The target is a protein from a Planctomycetota bacterium, annotated as the N-terminal domain of a contractile injection system tube protein. Such systems are syringe-like machines that bacteria use to drive proteins through membranes. The binder is a 92-residue minibinder that lays two helices against the target. Every structure and every outcome below is computed; nothing has been measured in a lab.

Target sequence: MQENLNELVKAELTHLDTLETVTVDWNPNKYTVSKRRQLTAAGMRGASPAPCEEHFSTQLFLDSTRRAPQERNLRELAQKLEGWMDADSAAGLPPRIVFLWGPFRFAGYIEQLDEEWVRFDPDGTPVRGFIQLQMRG

Starting binder, the first parent sequence: SEELYELKKKIVKKKFDEIEESAKDIAEDAKVLGKEYAQRVKENLEAEMNGVVKQEFGVGNSPKDREELKKQYPDVYEMVEKMKEEILGLFD

Predicted structure:
């Protein structure tokens, strides 16, 4: 008889160059994938079709109140994600990021992070909040 | 077979108890932050509980899935519905 044999699969974000990973405390309640192909006049005449545009969005709920003290500061997690939006290669492109949750994978770039902090320790450290994440494939 | 069923039921109960413990602290914030916050968090908590049930019993939370759970595993269905109501009710 085994306890904790099947841990719930959690969503995670991974920086593909460094393999650094951020794992959520709570899985999202939903996510949205948007895929659009624009047909051009050349494509209608038998040329190759235009590439598809892909977008992904979800809301992350973050709660560090039960974490060890050194892991409580959610601004550090948020600053890591903000840094993943910056260009850091010789080509001047931001890194590719993968959102992974079970069988679902979306690879692309973080386009937008909206942060909302709702609970703070007495020293002002945010310990509960939301991040709205938008990515482009 | 019956022993495996009882083990899975125990696992779901234990994980729901852990979720409830976290939810009690989270729900205290709802008294100040209001019902929009409460609703957003309830949705995440419910998704987590649904994921636990799906992982152990292979059943989701669509109306068809809930009917199947009720028919095949009626005591698990009743436990899950009762605990969801108790946990989500913390945000009333």
């Amino acid at each position: 008889m085994q306890e904790n044999l099947n841990e719930l699969v959690k969503a995670e974000l991974t920086h593909l160059d460094t393999l650094e990973t951020v794992t959520v405390d709570w899985n999202p309640n939903k996510y949205t994938v948007s895929k659009r192909r624009q047909l051009t006049a050349a494509g209608m005449r038998g040329a190759s079709p235009a590439p598809c545009e892909e977008h992904f969005s979800t809301q992350l709920f973050l709660d560090s109140t039960r974490r060890a003290p050194q892991e409580r500061n959610l601004r550090e997690l948020a600053q890591k994600l903000e840094g993943w939006m910056d260009a850091d290669s010789a080509a001047g492109l931001p890194p590719r990021i993968v959102f992974l949750w079970g069988p679902f994978r979306f690879a692309g770039y973080i386009e937008q992070l909206d942060e909302e902090w709702v609970r703070f320790d007495p020293d002002g450290t945010p310990v509960r909040g939301f991040i709205q994440l938008q990515m482009r494939g | 077979s019956e022993e495996l069923y009882e083990l899975k039921k125990k696992i779901v109960k234990k994980k729901f108890d852990e979720i409830e413990e976290s939810a009690k602290d989270i729900a205290e914030d709802a008294k100040v932050l209001g019902k929009e916050y409460a609703q957003r968090v309830k949705e995440n908590l419910e998704a987590e509980m649904n994921g636990v049930v799906k992982q152990e019993f292979g059943v989701g939370n669509s109306p068809k899935d809930r009917e199947e759970l009720k028919k095949q595993y009626p005591d698990v269905y009743e436990m899950v519905e009762k605990m969801k109501e108790e946990i989500l009710g913390l945000f009333d």

The site combines strands and loops. On the strands, the target's Phe61, Val118 and Phe130 offer nonpolar surface, while Arg119 and Arg128 bring positive charge. The loops add Leu5, Leu8 and Trp26, the charged Lys10 and Arg66, and stretches of exposed backbone around Asn6 and Asn27.

The binder's helix 1 sets Asp25 and Asp29 against the two strand arginines and Ile26 against Phe61. Helix 2 brings Tyr37, Arg40, Val41, Asn44, Glu48 and Gln55. In each round, substitutions are tried on the parent sequence, which changes only when a variant is predicted to beat it.

## Round 1: positions 29 and 40

Introduced into the binder together, aspartate 29 to phenylalanine and arginine 40 to alanine give a predicted affinity that is badly compromised. The parent sequence stays. In it, Asp29 forms salt bridges with the target's Arg119 and Arg128, while Arg40 pairs with Glu116, hydrogen-bonds to Gln59 and packs against Phe130. Neither replacement can carry a charge, which probably hurts, but the variant's pose is too uncertain to read and the two effects can't be separated.

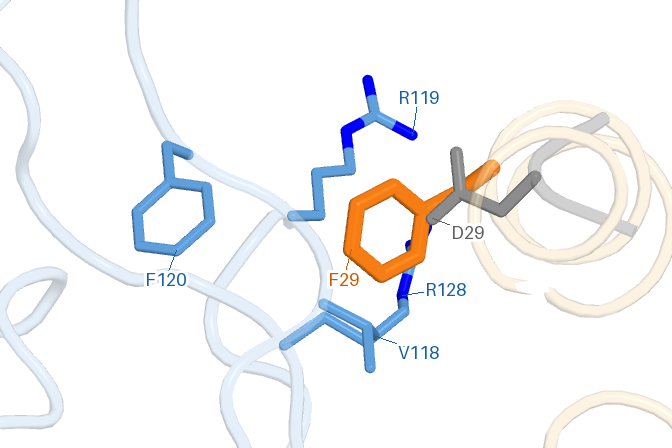
Aspartate 29 to phenylalanine, laid onto the earlier design's pose, with the old side chain gray, the new one orange and the target's Val118, Arg119, Phe120 and Arg128 blue. Throughout, dashed lines are the polar contacts of just the one model drawn; the discussion ignores those that don't recur across predictions.

## Round 2: position 26

Relative to the parent sequence, isoleucine 26 to tryptophan makes the binder a much poorer predicted binder of the target. It is not kept. Ile26 sits on helix 1, touching the target's Trp26, Phe61 and Arg128. Tryptophan is far larger, and a likely reason is that the space here doesn't admit it. No reliable pose emerges to confirm that.

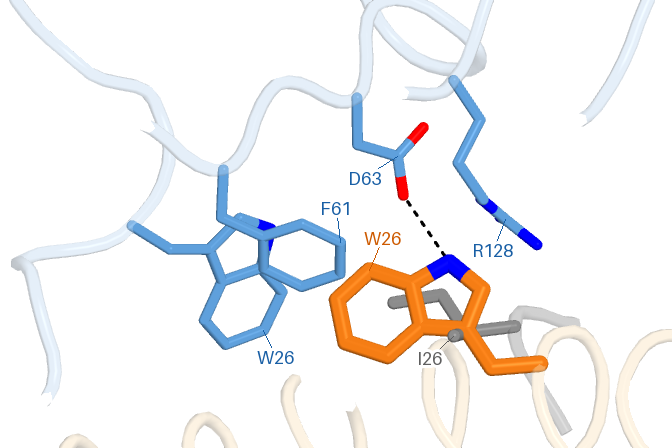
Isoleucine 26 to tryptophan, shown with the target's Trp26, Phe61, Asp63 and Arg128.

## Round 3: positions 33 and 56

With leucine 33 to alanine and glutamate 56 to arginine, the binder is predicted to bind the target less readily, so the parent sequence stands. Leu33 packs against the target's Val118; Ala33 has no lasting contact. Arg56, by contrast, gains hydrogen bonds to the backbone of Asn4 and Asn6, and the binder's Lys15 picks up a salt bridge with Glu7. Lys15 and Asn44 each lose a backbone hydrogen bond, however. The lost nonpolar contact may outweigh the polar gains.

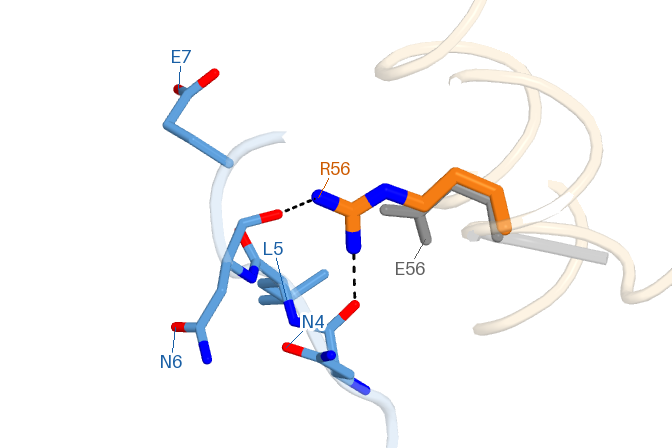
Glutamate 56 to arginine, shown with the target's Asn4, Leu5, Asn6 and Glu7.

## Round 4: positions 37 and 43

Here tyrosine 37 to phenylalanine and glutamate 43 to lysine are examined as a pair. Predicted binding to the target is enhanced by them, and both enter the parent sequence. Phe37 keeps Tyr37's packing on the target's Val118 and Phe130, and shedding a polar hydroxyl may suit those nonpolar neighbors. Lys43 still packs on Asn29 but gives up Glu43's hydrogen bond to it. The contacts don't show which substitution helps.

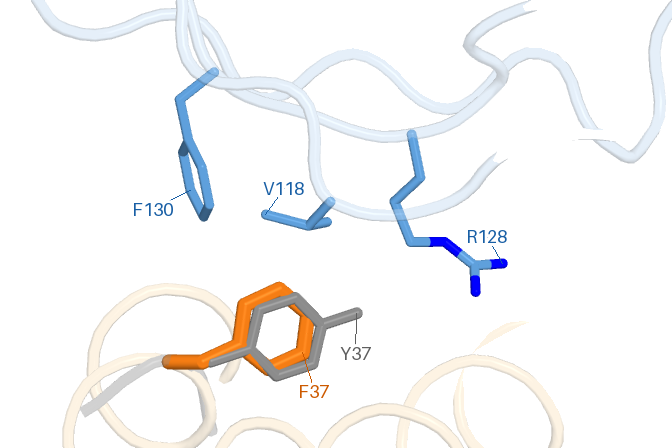
Tyrosine 37 to phenylalanine, shown with the target's Val118, Arg128 and Phe130.

## Round 5: position 41

So here's the deal with the valine 41 to isoleucine variant: it is predicted to bind the target worse, and it is dropped. Val41 packs on the target's Phe61 from helix 2. Ile41 does that and reaches Phe130 as well, yet the binder's neighboring Asn44 loses both its packing on Phe61 and its hydrogen bond to the backbone of Asn27. The extra bulk may be disturbing the fit around it.

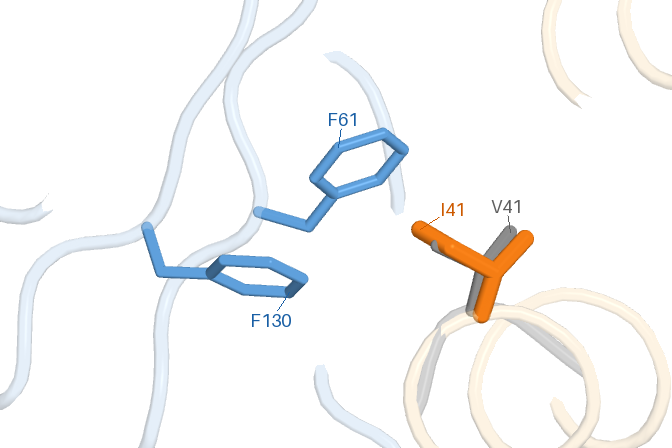
Valine 41 to isoleucine, shown with the target's Phe61 and Phe130.

## Round 6: positions 48 and 55

Introduced into the binder, glutamate 48 to isoleucine and glutamine 55 to methionine give a predicted affinity that is severely compromised. The parent sequence is unchanged. There, Glu48 forms a salt bridge with the target's Lys10, hydrogen-bonds to the backbone of Asn27 and packs on Leu8 and Trp26. Gln55 hydrogen-bonds to the backbone of Asn6, Glu7 and Val9. Both replacements are nonpolar and can't make such polar contacts, a plausible reason for the drop, though the variant has no dependable pose.

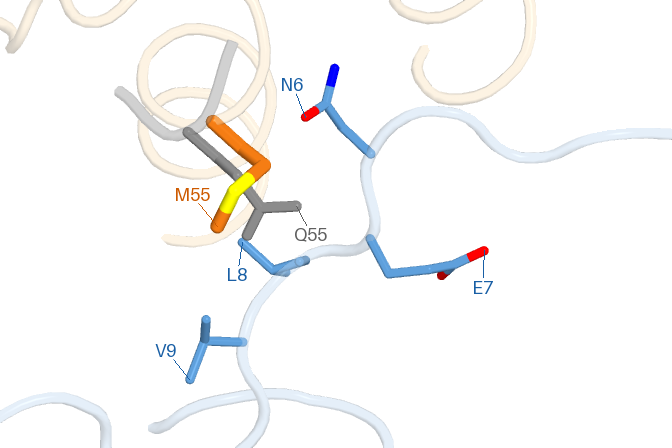
Glutamine 55 to methionine, shown with the target's Asn6, Glu7, Leu8 and Val9.

## Round 7: position 48

Relative to the parent sequence, glutamate 48 to alanine makes the binder a far poorer predicted binder of the target, and it goes no further. This time position 48 changes alone. Ala48 still touches the target's Trp26, but the Lys10 salt bridge, the hydrogen bond to Asn27's backbone and the packing on Leu8 all vanish. Losing the negative charge opposite a lysine probably accounts for part of the cost.

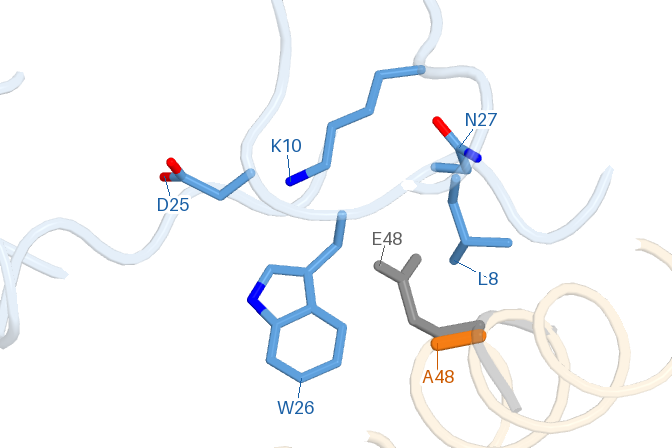
Glutamate 48 to alanine, shown with the target's Leu8, Lys10, Asp25, Trp26 and Asn27.

## Round 8: position 44

With asparagine 44 to valine, the binder is predicted to bind the target much more readily, and valine joins the parent sequence. Asn44 hydrogen-bonds to Asn29 and to the backbone of Asn27 while packing on the target's Phe61. Val44 gives up both hydrogen bonds, keeps Phe61 and adds Trp26. A nonpolar side chain probably suits this place between two aromatic rings better than a polar one.

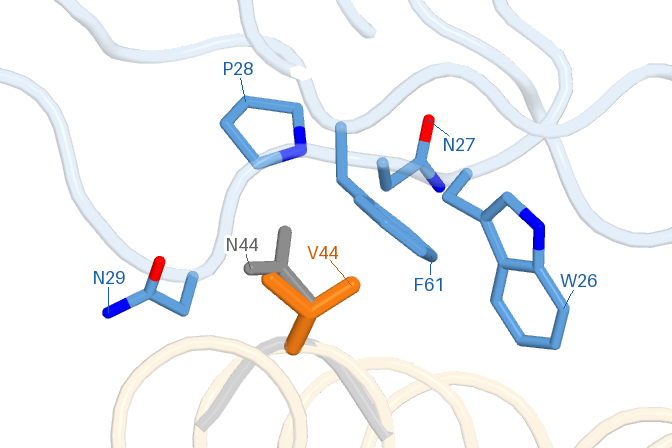
Asparagine 44 to valine, shown with the target's Trp26, Asn27, Pro28, Asn29 and Phe61.

## Round 9: positions 26 and 43

Here isoleucine 26 to valine and lysine 43 to arginine are examined. Predicted binding to the target is diminished by them, and neither is adopted. Val26 touches the same target residues as Ile26, Phe61 and Arg128, and Arg43 stays on Asn29 as Lys43 does. Gln55 even gains a hydrogen bond to the backbone of Asn6. The contacts leave the loss unexplained.

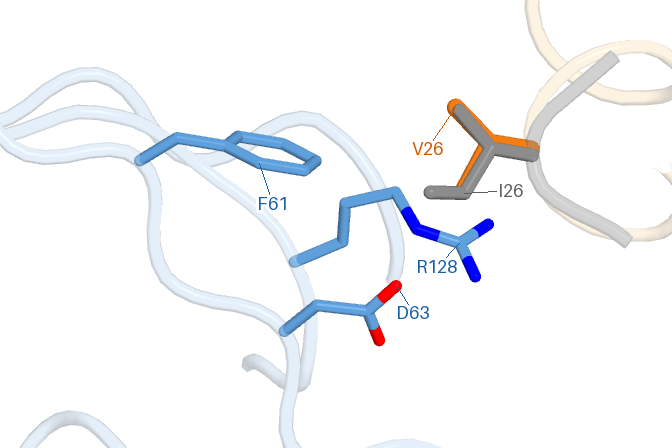
Isoleucine 26 to valine, from the paired variant, shown with the target's Phe61, Asp63 and Arg128.

## Round 10: positions 29 and 55

So here's the deal with the aspartate 29 to glutamate, glutamine 55 to lysine variant: it is predicted to bind the target worse, leaving the parent sequence in place. Glu29 keeps the negative charge and the salt bridge with Arg128, but not the one with Arg119. Lys55 packs on Asn6 and loses Gln55's hydrogen bonds to the backbone of Glu7 and Val9, along with its packing on Leu8. Either set of losses could matter.

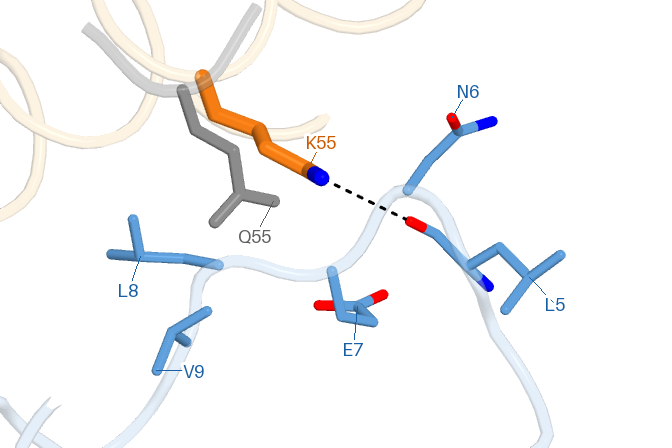
Glutamine 55 to lysine, shown with the target's Leu5, Asn6, Glu7, Leu8 and Val9.

## Round 11: positions 29 and 37

Introduced into the binder, aspartate 29 to tryptophan and phenylalanine 37 to isoleucine give a predicted affinity that is strongly compromised. Both are set aside. Trp29 packs on the target's Val118, Arg119 and Arg128 and hydrogen-bonds to Val118's backbone, but its uncharged side chain can't replace Asp29's two salt bridges. Ile37 makes only slight contact with Val118 and Phe130, where Phe37 packs firmly. The blame can't be divided.

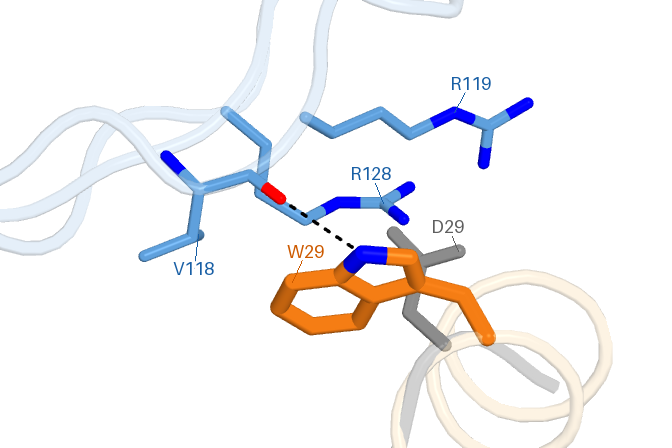
Aspartate 29 to tryptophan, shown with the target's Val118, Arg119 and Arg128.

## Round 12: position 26

Relative to the parent sequence, isoleucine 26 to valine, now on its own, makes the binder a poorer predicted binder of the target. Isoleucine remains. The contacts with Phe61 and Arg128 are again unchanged in kind, so they don't explain the result; valine's smaller size, filling less of the space, is one possibility. This shows that valine is unfavorable here even without a change at position 43.

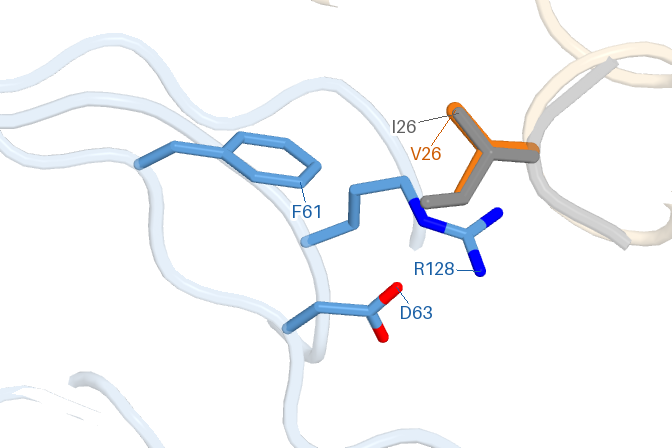
Isoleucine 26 to valine as a single substitution, shown with the target's Phe61, Asp63 and Arg128.

## Round 13: positions 19 and 47

With isoleucine 19 to alanine and alanine 47 to glycine, the binder is predicted to bind the target less readily, and the parent sequence holds. Ile19 packs on the target's Trp26 and Ala47 on Asn29; after the change, neither position keeps a lasting contact. Both side chains shrink, which probably costs packing, but their shares are unknown.

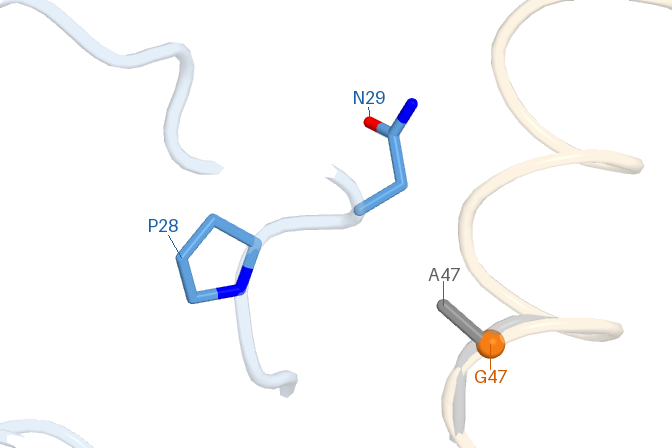
Alanine 47 to glycine, shown with the target's Pro28 and Asn29.

## Round 14: positions 29 and 51

Here aspartate 29 to glutamate and glycine 51 to glutamate are examined. Predicted binding to the target is diminished by them, so neither is retained. Glu29 again holds Arg128 but loses the salt bridge with Arg119. Glu51 gains packing on the target's Leu8 and Trp101 and a hydrogen bond to Asn27. Those added contacts don't rescue the pair, and the contact changes alone don't settle why.

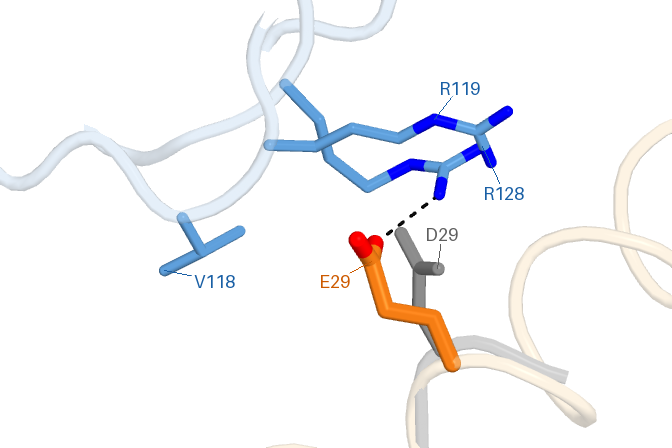
Aspartate 29 to glutamate, shown with the target's Val118, Arg119 and Arg128.

## Round 15: positions 44 and 56

So here's the deal with the valine 44 to glutamine, glutamate 56 to leucine variant: it is predicted to bind the target worse, and it is rejected. Gln44 stays on Phe61 and touches Asn29 but leaves Trp26, and the binder's Ile19 loses Trp26 too. Leu56 gains packing on Leu5. Polar glutamine is probably a poor match for the aromatic surface, though the pairing leaves some doubt.

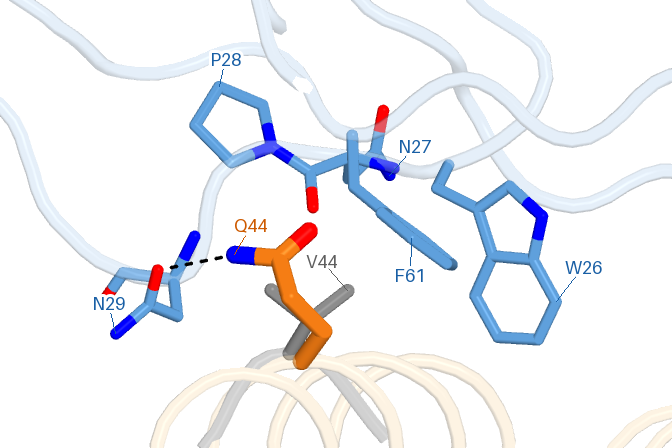
Valine 44 to glutamine, shown with the target's Trp26, Asn27, Pro28, Asn29 and Phe61.

## Round 16: positions 15 and 56

Introduced into the binder, lysine 15 to leucine and glutamate 56 to leucine give a predicted affinity that is improved, and both pass into the parent sequence. Lys15 only grazes the target's Glu7, and Glu56 has no steady contact. Leu15 packs on Asn6, Leu56 on Leu5, and the binder's Val52 now reaches Leu8. Added nonpolar contact is the likely benefit, shared between the two in unknown proportion.

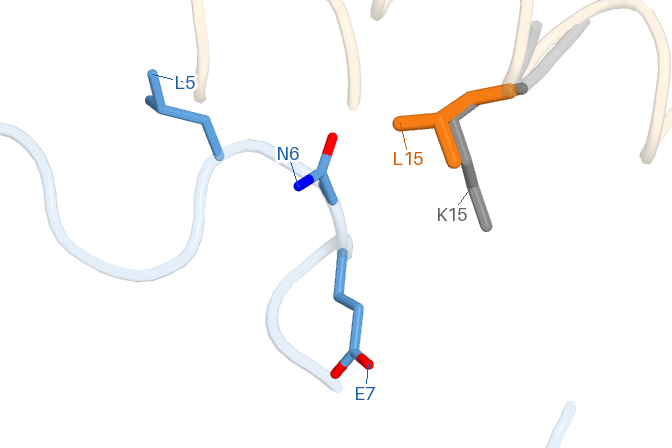
Lysine 15 to leucine, shown with the target's Leu5, Asn6 and Glu7.

## Round 17: positions 26 and 55

Relative to the parent sequence, isoleucine 26 to tryptophan and glutamine 55 to tyrosine make the binder a much poorer predicted binder of the target. Neither is carried forward. Trp26 gains contacts, including a hydrogen bond to Asp63, but the binder's Asp25 loses its salt bridges with Arg119 and Arg128, and Leu45 comes off the target's Trp26. Tyr55 trades backbone hydrogen bonds at Glu7 and Val9 for one at Asn4. Tryptophan's bulk may displace its neighbors; tyrosine's share is unclear.

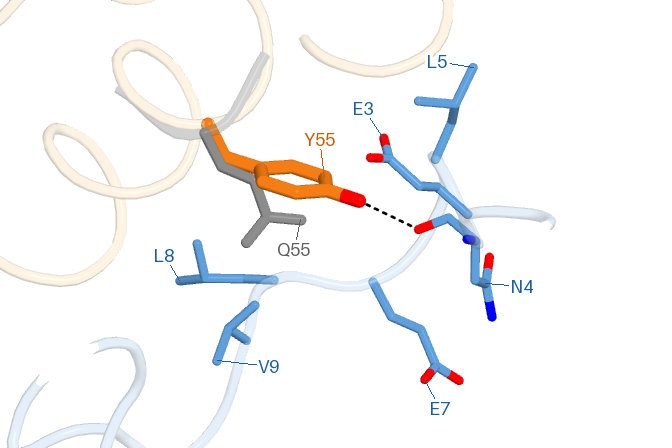
Glutamine 55 to tyrosine, shown with the target's Glu3, Asn4, Leu5, Glu7, Leu8 and Val9.

## The best design

The best design is the parent sequence left after round 16. It carries leucine 15, phenylalanine 37, lysine 43, valine 44 and leucine 56, and is predicted to bind far better than the starting binder.

Final binder: SEELYELKKKIVKKLFDEIEESAKDIAEDAKVLGKEFAQRVKKVLEAEMNGVVKQLFGVGNSPKDREELKKQYPDVYEMVEKMKEEILGLFD

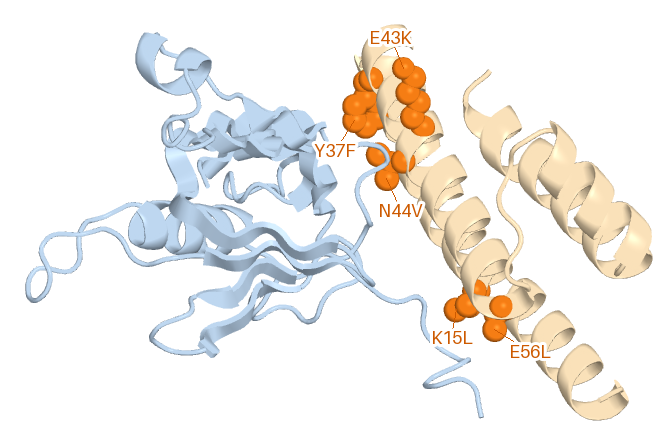
The whole final complex, with the target pale blue, the binder pale orange and the side chains that differ from the start as orange spheres.

## What this target wants from a binder

The predictions favor nonpolar side chains of the right size at the center. Position 44 wants valine against the target's Trp26 and Phe61, not asparagine and probably not glutamine. Position 26 wants isoleucine: valine and tryptophan each fall short alone. Position 41 prefers valine to isoleucine. Phenylalanine looks suitable at 37, and Ile19, Leu33 and Ala47 seem worth keeping, though these were tested only in pairs.

Charge matters at the edges. Glu48, facing Lys10, is the clearest case, since alanine alone is very costly. Asp29, facing Arg119 and Arg128, loses out whenever it is replaced, even by glutamate, but always alongside another change. Arg40, opposite Glu116, carries the same caveat.

Along the loop, Gln55 appears to suit the exposed backbone better than methionine, lysine or tyrosine, again judged only in pairs. Leucines at 15 and 56 help together by covering Asn6 and Leu5. What to avoid is oversized side chains at 26, lost charge at 48, and the assumption that more contacts mean better binding: several variants here gain contacts and are still predicted to do worse.